A phenylalanine flanked by aliphatic side chains marks this site on a PadR family transcriptional regulator from Actinomycetes, with two arginines close by. The starting design is a 74-residue minibinder that meets this surface with two helices. All structures and outcomes here come from computation, and none from experiment.

Target: MVHDVPGAGHLGVERRTEAGAAAAPRHTLSLTAEGCAELRRRLAAPTDVDIRDGSRFFVLLAFLAHLADPAAQATVLQRRLDFLSGPASFFHAGNRPLRAEDQPDPFRRGMLTIARAQSRAEKRWLTDTIAELRS

Starting binder: SERREELIDQFILLLLMYLAAEEEYYEAKKKAEENGNEEDEFIVALLKFMMKMLSELMSDTLKELVKVIEEEEQ

Folding the sequences together gives this model.
């Protein structure tokens, strides 16, 4: 049995009461149609932190299919590509790129090497995918 | 405050994504139990991993929100 909880409805979330033992009903949360619409609105206009933070963008990426709108999807991906290509990315100290030869040990050099390889792979995928979504 | 509102917006998006992923997870789990093939089991594992990442991001965002609220109310 599903019940709307006051306050939760404005977030597009409802509490679902499952038939369990008569003395201890279980409660789970689920999205309403309004909640799915709210998710889609937020996915189409992510915050700057959602774009700049790698972990947040990674999870955001998993849900872009929910938009079902190639132009909106391409716009979000373009924001990430612009960020990775700019001077605010992880790979700069101010206006200067971080250099592997300036790192104090092979493990910090490895961190930079691995991060650059990941960035290159992400930029390539973003570029190709944006072109496909716009075609 | 603007900082507080930004953290609330970040948390709301994470929560909505978590709930969507949870629903997909239970559906995928049921399908994998019916079919028993590796492809269906991979989808279950992927969704479980995504829920774990979302849970961690939600926890981090909530911790930061609590700190901001406490600072603003002192």

Substitutions are always in the binder, and I label target residues as such. The starting design is the current lead until a candidate beats it.

The first candidate has F to L at position 49 and L to A at position 57, both in helix 2. F49 grazes target F58, while L57 rests against target S55, R56 and V59. The pair likely leaves complex formation unaffected, and is not kept. L49 has no stable partner and A57 retains only target R56. New helix 1 contacts with target L43, T47 and R56 may offset the loss.

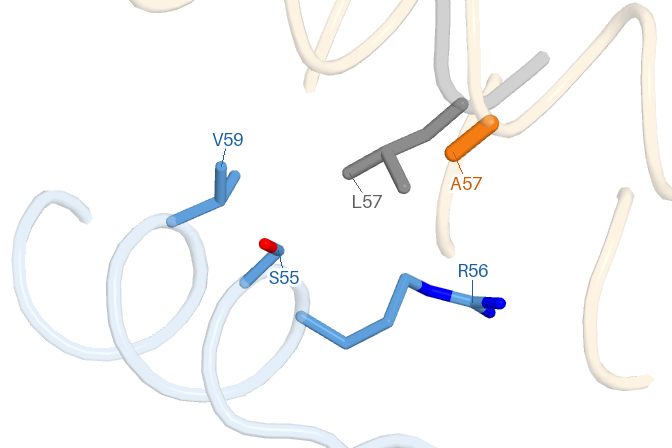
L to A at position 57 beside target S55, R56 and V59, with the old side chain gray, the new one orange and target residues blue. Throughout, dashed lines are the polar contacts of just the one model drawn; the text goes by what most predictions agree on, which may be fewer bonds.

Next come L to W at position 16 and A to W at position 21, in helix 1. L16 lies against target E38 and L39, and A21 against target F63. Swapping these in is predicted to make a far weaker binder, so the current lead stays. The model cannot place this candidate reliably. Two indoles may be too bulky here, though neither can be blamed alone.

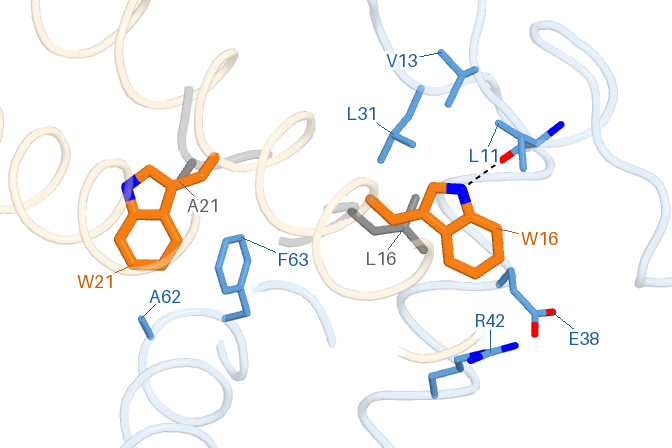
L to W at position 16 and A to W at position 21, with target residues including E38, R42 and F63.

Now take L to V at position 19 with V to K at position 66. L19 meets the target's strand residues V13, L29 and L31, while V66 has no regular target contact. This variant shows a large gain in predicted affinity and becomes the current lead, carrying both substitutions forward. V19 keeps all three partners and adds target S30, and K66 stays off the interface. Binder L15 and Y18 also reach target V2, and binder E22 hydrogen bonds to target H3. The shorter valine may let helix 1 settle closer, but its effect is not separated from the lysine's.

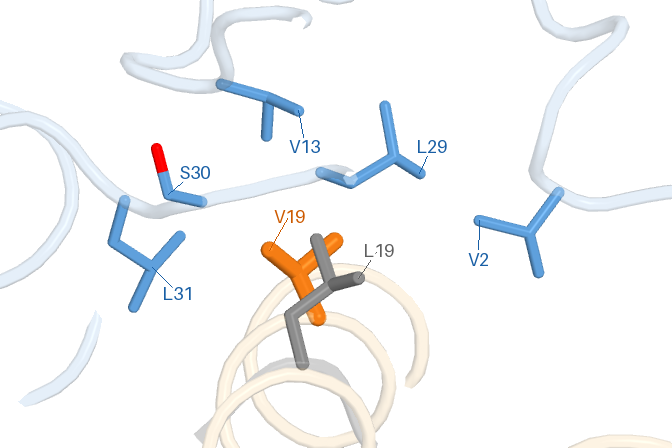
L to V at position 19 with target V2, V13, L29, S30 and L31.

The following candidate pairs L to S at position 13 with M to F at position 17. L13 contacts target R42 and L43, and M17 contacts target V59 and F63. The combination likely disfavors complex formation and is dropped. S13 keeps only target R42, whereas F17 adds target L39 and L43. Some contacts form elsewhere, but binder Q10, I12 and L16 each lose one. Serine may give up useful nonpolar surface, or the ring may displace its neighbors.

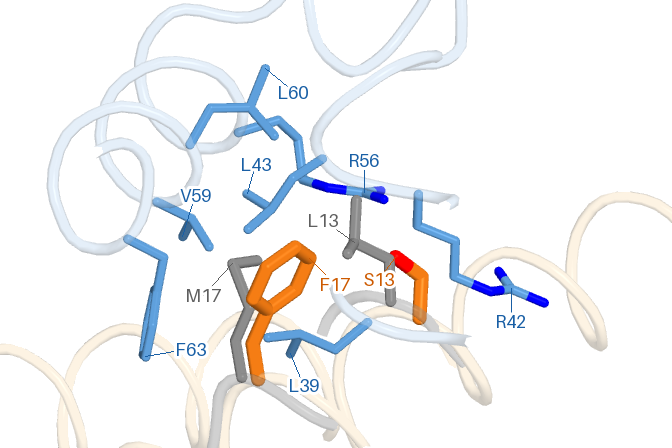
L to S at position 13 and M to F at position 17, with target residues including R42, L43, V59 and F63.

Consider A to F at position 20 and S to R at position 55. A20 only brushes target L31, L39 and F63, and binder S55 brushes target M1. The result is expected to be an equally good binder, and the current lead stands. F20 engages all three hydrophobic residues plus target H66, while R55 remains marginal. There seems to be room for a ring at position 20, without an evident reward for filling it.

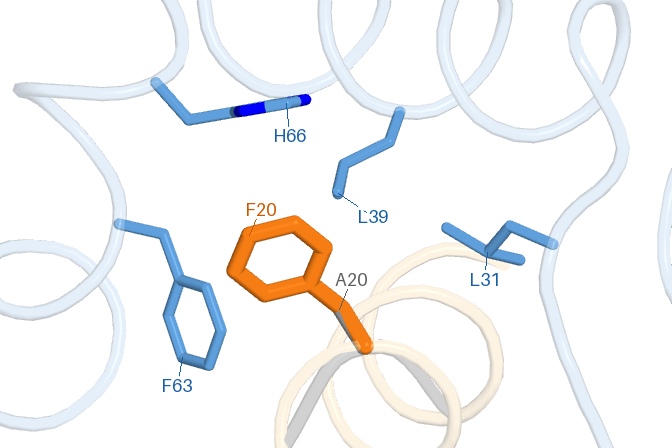
A to F at position 20 with target L31, L39, F63 and H66.

Another candidate has L to W at position 13 and M to W at position 17, replacing the leucine on target R42 and L43 and the methionine on target V59 and F63. The computed result is a large loss in affinity, and neither is kept. No dependable binding arrangement emerges, so there are no contacts to interpret. Crowding by two indoles one helical turn apart is a plausible cause.

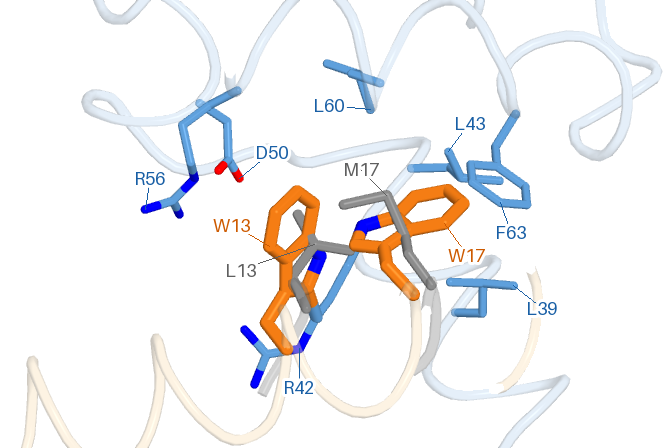
L to W at position 13 and M to W at position 17, with target residues including L39, L43, L60 and F63.

Then there is E to D at position 23 with M to F at position 58. E23 lies against target S30, and M58 against target V2. These likely disfavor complex formation, so the current lead is unchanged. D23 forms a salt bridge with target R16 instead, and binder F58 spreads over target M1, V2 and V5. Meanwhile binder L15 loses target V2 and binder M53 loses target S55. The new interactions may not repay those they replace.

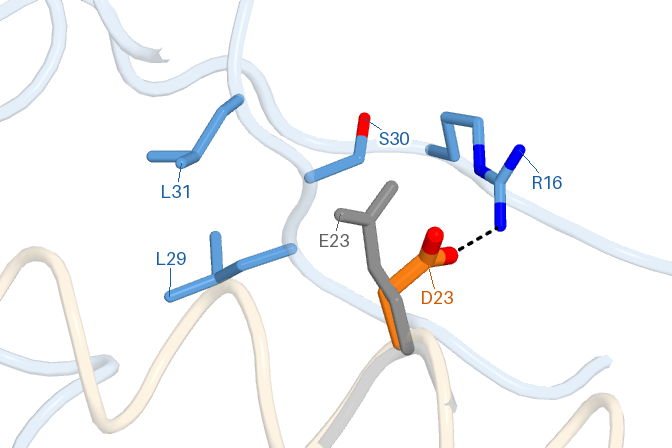
E to D at position 23 with target R16, L29, S30 and L31.

The next pair is F to E at position 11 and L to W at position 14. F11 sits on target V5, and L14 just reaches target R56. Swapping them in gives a much weaker binder in the model, and both are discarded. W14 lies against target R56, but E11 has no lasting contact, and binder Q10, I12 and L57 lose target V49, L11 and S55, respectively. The new charge, the bulky indole or both may unsettle the surrounding packing.

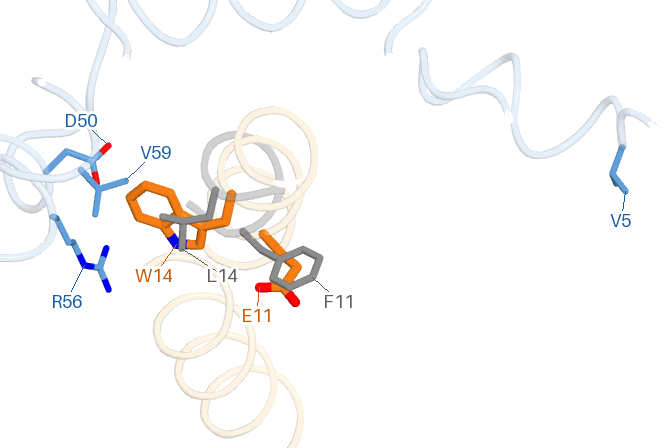
F to E at position 11 and L to W at position 14, with target V5, D50, R56 and V59.

Now try L to V at position 15 and A to E at position 20. L15 contacts target V2, while A20 skims target L31, L39 and F63. Predicted affinity is essentially unchanged, so neither carries forward. E20 lies along target L39, F63 and H66 and hydrogen bonds to the histidine, while V15 scarcely reaches target V2 and L11. Gains at one position may balance losses at the other.

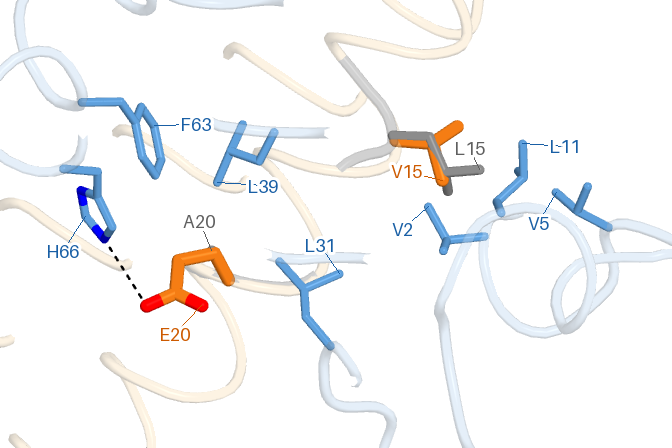
L to V at position 15 and A to E at position 20, with target residues including V2, L11, F63 and H66.

In the next candidate, L to Y at position 14 accompanies M to Q at position 50. L14 grazes target R56, and M50 covers target F58, V59 and A62. This likely has little effect on complex formation, and the current lead remains. Y14 hydrogen bonds to target D50 and R56, but Q50 makes only glancing contacts, and helix 2 loses packing on target S55 and F58. The polar gains may cancel the hydrophobic losses.

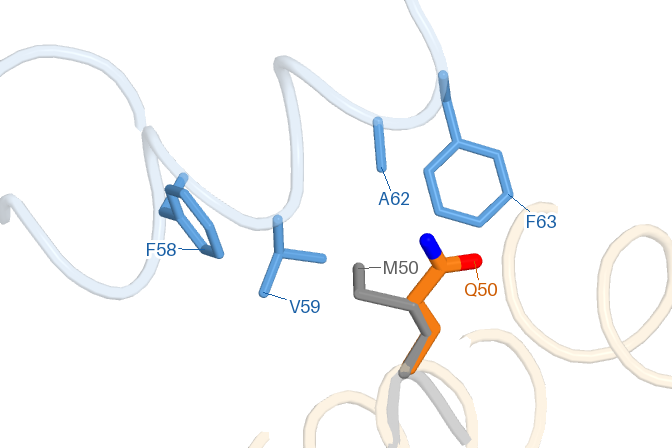
M to Q at position 50 with target F58, V59, A62 and F63.

Two phenylalanines change next: F to I at position 11 and F to Y at position 49. The first rests on target V5 and the second brushes target F58. The binder is predicted to be about as good as before, and the pair is not adopted. I11 loses its contact, Y49 stays peripheral, and binder Q10 gains a hydrogen bond to target R56. The ring at position 11 therefore looks dispensable.

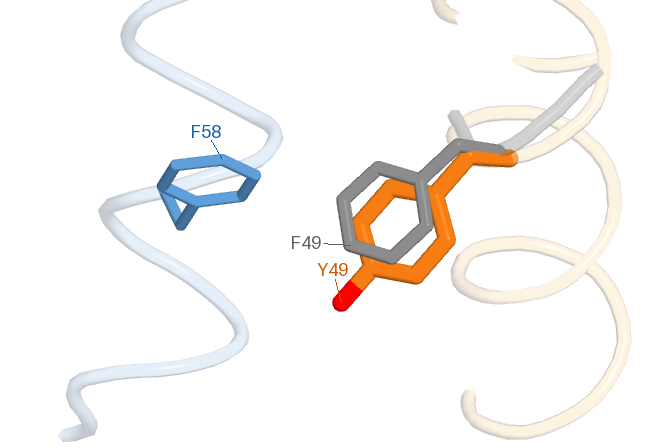
F to Y at position 49 beside target F58.

Another pairing is I to V at position 12 with F to V at position 49. I12 contacts target L11 and R42, while F49 lightly meets target F58. Modelled affinity shows no real change, leaving the current lead in place. V12 holds both partners, and binder V49 has no consistent contact. A smaller branched side chain appears sufficient at position 12.

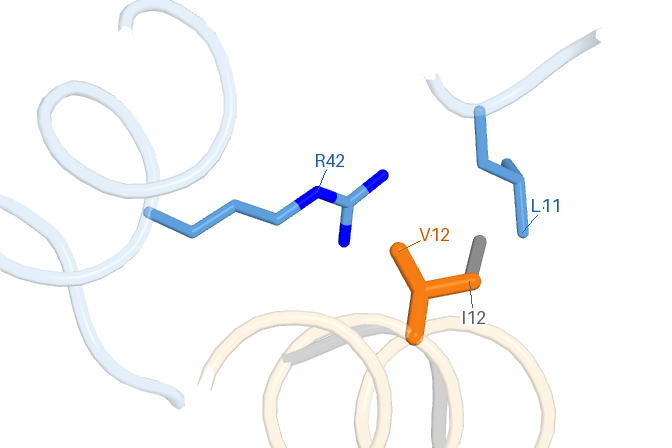
I to V at position 12 with target L11 and R42.

Next are L to E at position 14 and F to H at position 49, where the old side chains only graze target R56 and F58, respectively. Complex formation is likely unaffected, and neither is retained. E14 makes a salt bridge with target R56, while H49 has no stable partner. Other contacts come and go, including the loss of binder L57 from target S55 and V59, which may offset the charge pairing.

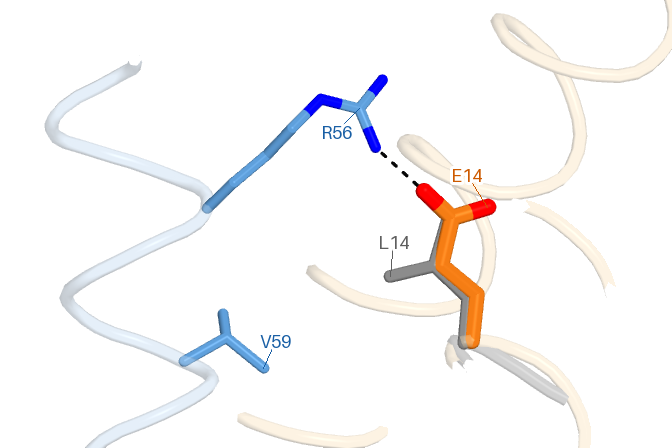
L to E at position 14 with target R56 and V59.

Take L to F at position 13 with M to L at position 50. L13 lies against target R42 and L43, and M50 against target F58, V59 and A62. Swapping these in is predicted to give a stronger binder, which becomes the current lead. F13 keeps its partners and adds target L39 and D50, while L50 trades target F58 for F63. Binder D9 gains a backbone hydrogen bond with target R42, and binder Q10 packs against and hydrogen bonds to target R56. Both new side chains plausibly fit the nonpolar surface better, though the credit cannot be divided.

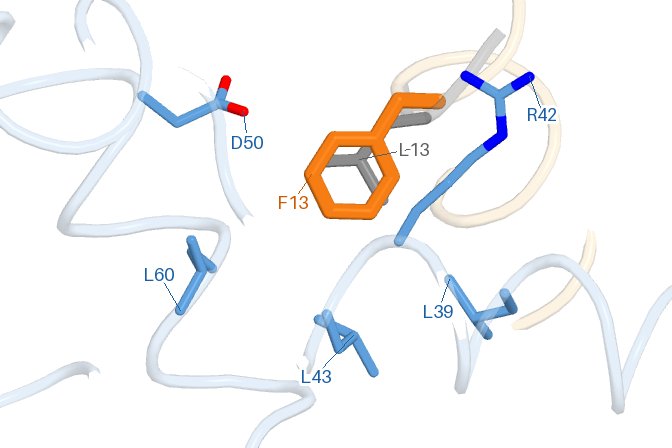
L to F at position 13 with target L39, R42, L43, D50 and L60.

On that background come E to K at position 27 and L to I at position 54. E27 has no regular target contact, and L54 sits on target V59 and F63. Computed affinity stays about level, so the current lead holds. K27 remains off the interface and I54 keeps both partners, although binder Q10 and L57 each lose a packing contact. Position 54 seems to accept either aliphatic shape.

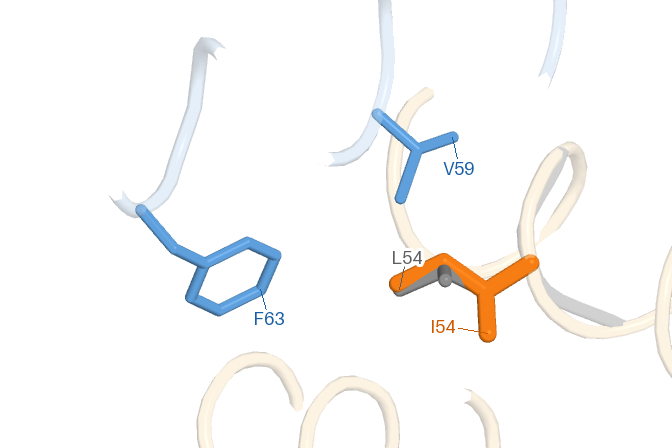
L to I at position 54 with target V59 and F63.

Now consider E to D at position 22 and E to L at position 24. In the current lead these glutamates just brush target L29 and H66, respectively. The pair likely makes little difference to complex formation and is not kept. D22 grazes target T28 and L29, and L24 grazes target F63, which binder L54 no longer contacts. Both substituted positions are probably too peripheral to matter much.

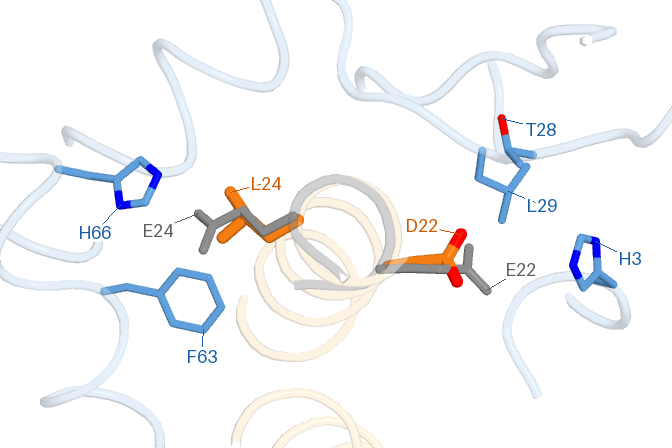
E to D at position 22 and E to L at position 24, with target H3, T28, L29, F63 and H66.

A further candidate has E to M at position 23 and M to K at position 53. E23 contacts target S30 and hydrogen bonds to the backbone of target L31, while M53 covers target F58 and V59. The expected result is an equally good binder, so the current lead stays. M23 lies against target S30 and L31, and K53 hardly reaches target V59. Binder E24 gains a hydrogen bond to target H66 as binder T61 loses its own to target R56, so the changes may roughly cancel.

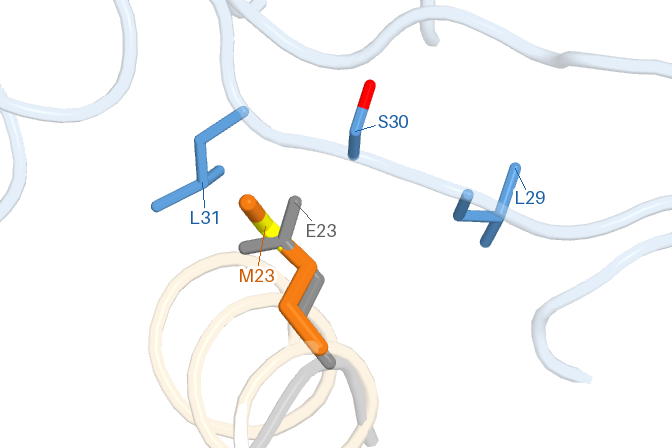
E to M at position 23 with target L29, S30 and L31.

The best design overall carries L to F at position 13, L to V at position 19, M to L at position 50 and V to K at position 66. It is predicted to bind far better than the start, with a confidently modelled interface.

Final binder: SERREELIDQFIFLLLMYVAAEEEYYEAKKKAEENGNEEDEFIVALLKFLMKMLSELMSDTLKELKKVIEEEEQ

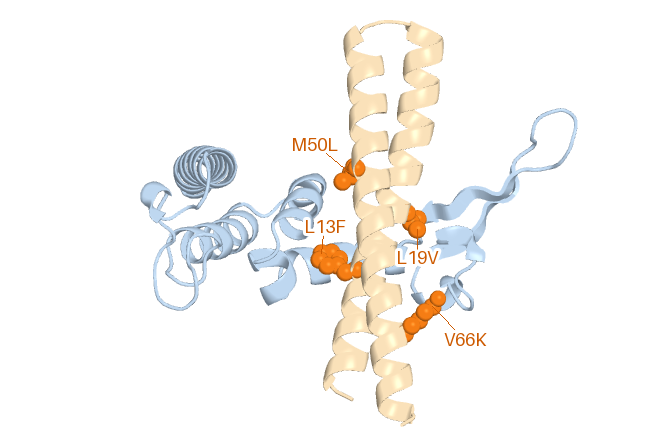
The whole final complex, with the target pale blue, the binder pale orange and side chains that differ from the start as orange spheres.

For this target, the predictions favor a hydrophobic face with carefully sized side chains. On helix 1, that means F13 against target L39, R42 and L43, L16 against target E38 and L39, M17 against target V59 and F63, and a compact V19 on the target's strands, with isoleucine or valine at position 12. On helix 2, they favor L50 and an aliphatic residue at position 54 over target V59 and F63. The evidence for F13, V19 and L50 comes from paired substitutions. Around this core, binder D9 hydrogen bonds with target R42, binder Q10 and T61 with target R56, and binder E23 with the backbone of target L31, though not all of these bonds appear essential.

The combinations predicted to weaken binding are paired tryptophans at positions 13 and 17 or 16 and 21, and binder S13 with F17, E11 with W14, and D23 with F58. Position 49 tolerates varied side chains, and candidates with extra contacts at positions 14 or 20 bring no predicted gain, so a new hydrogen bond or salt bridge is best judged alongside what happens to the packing around it.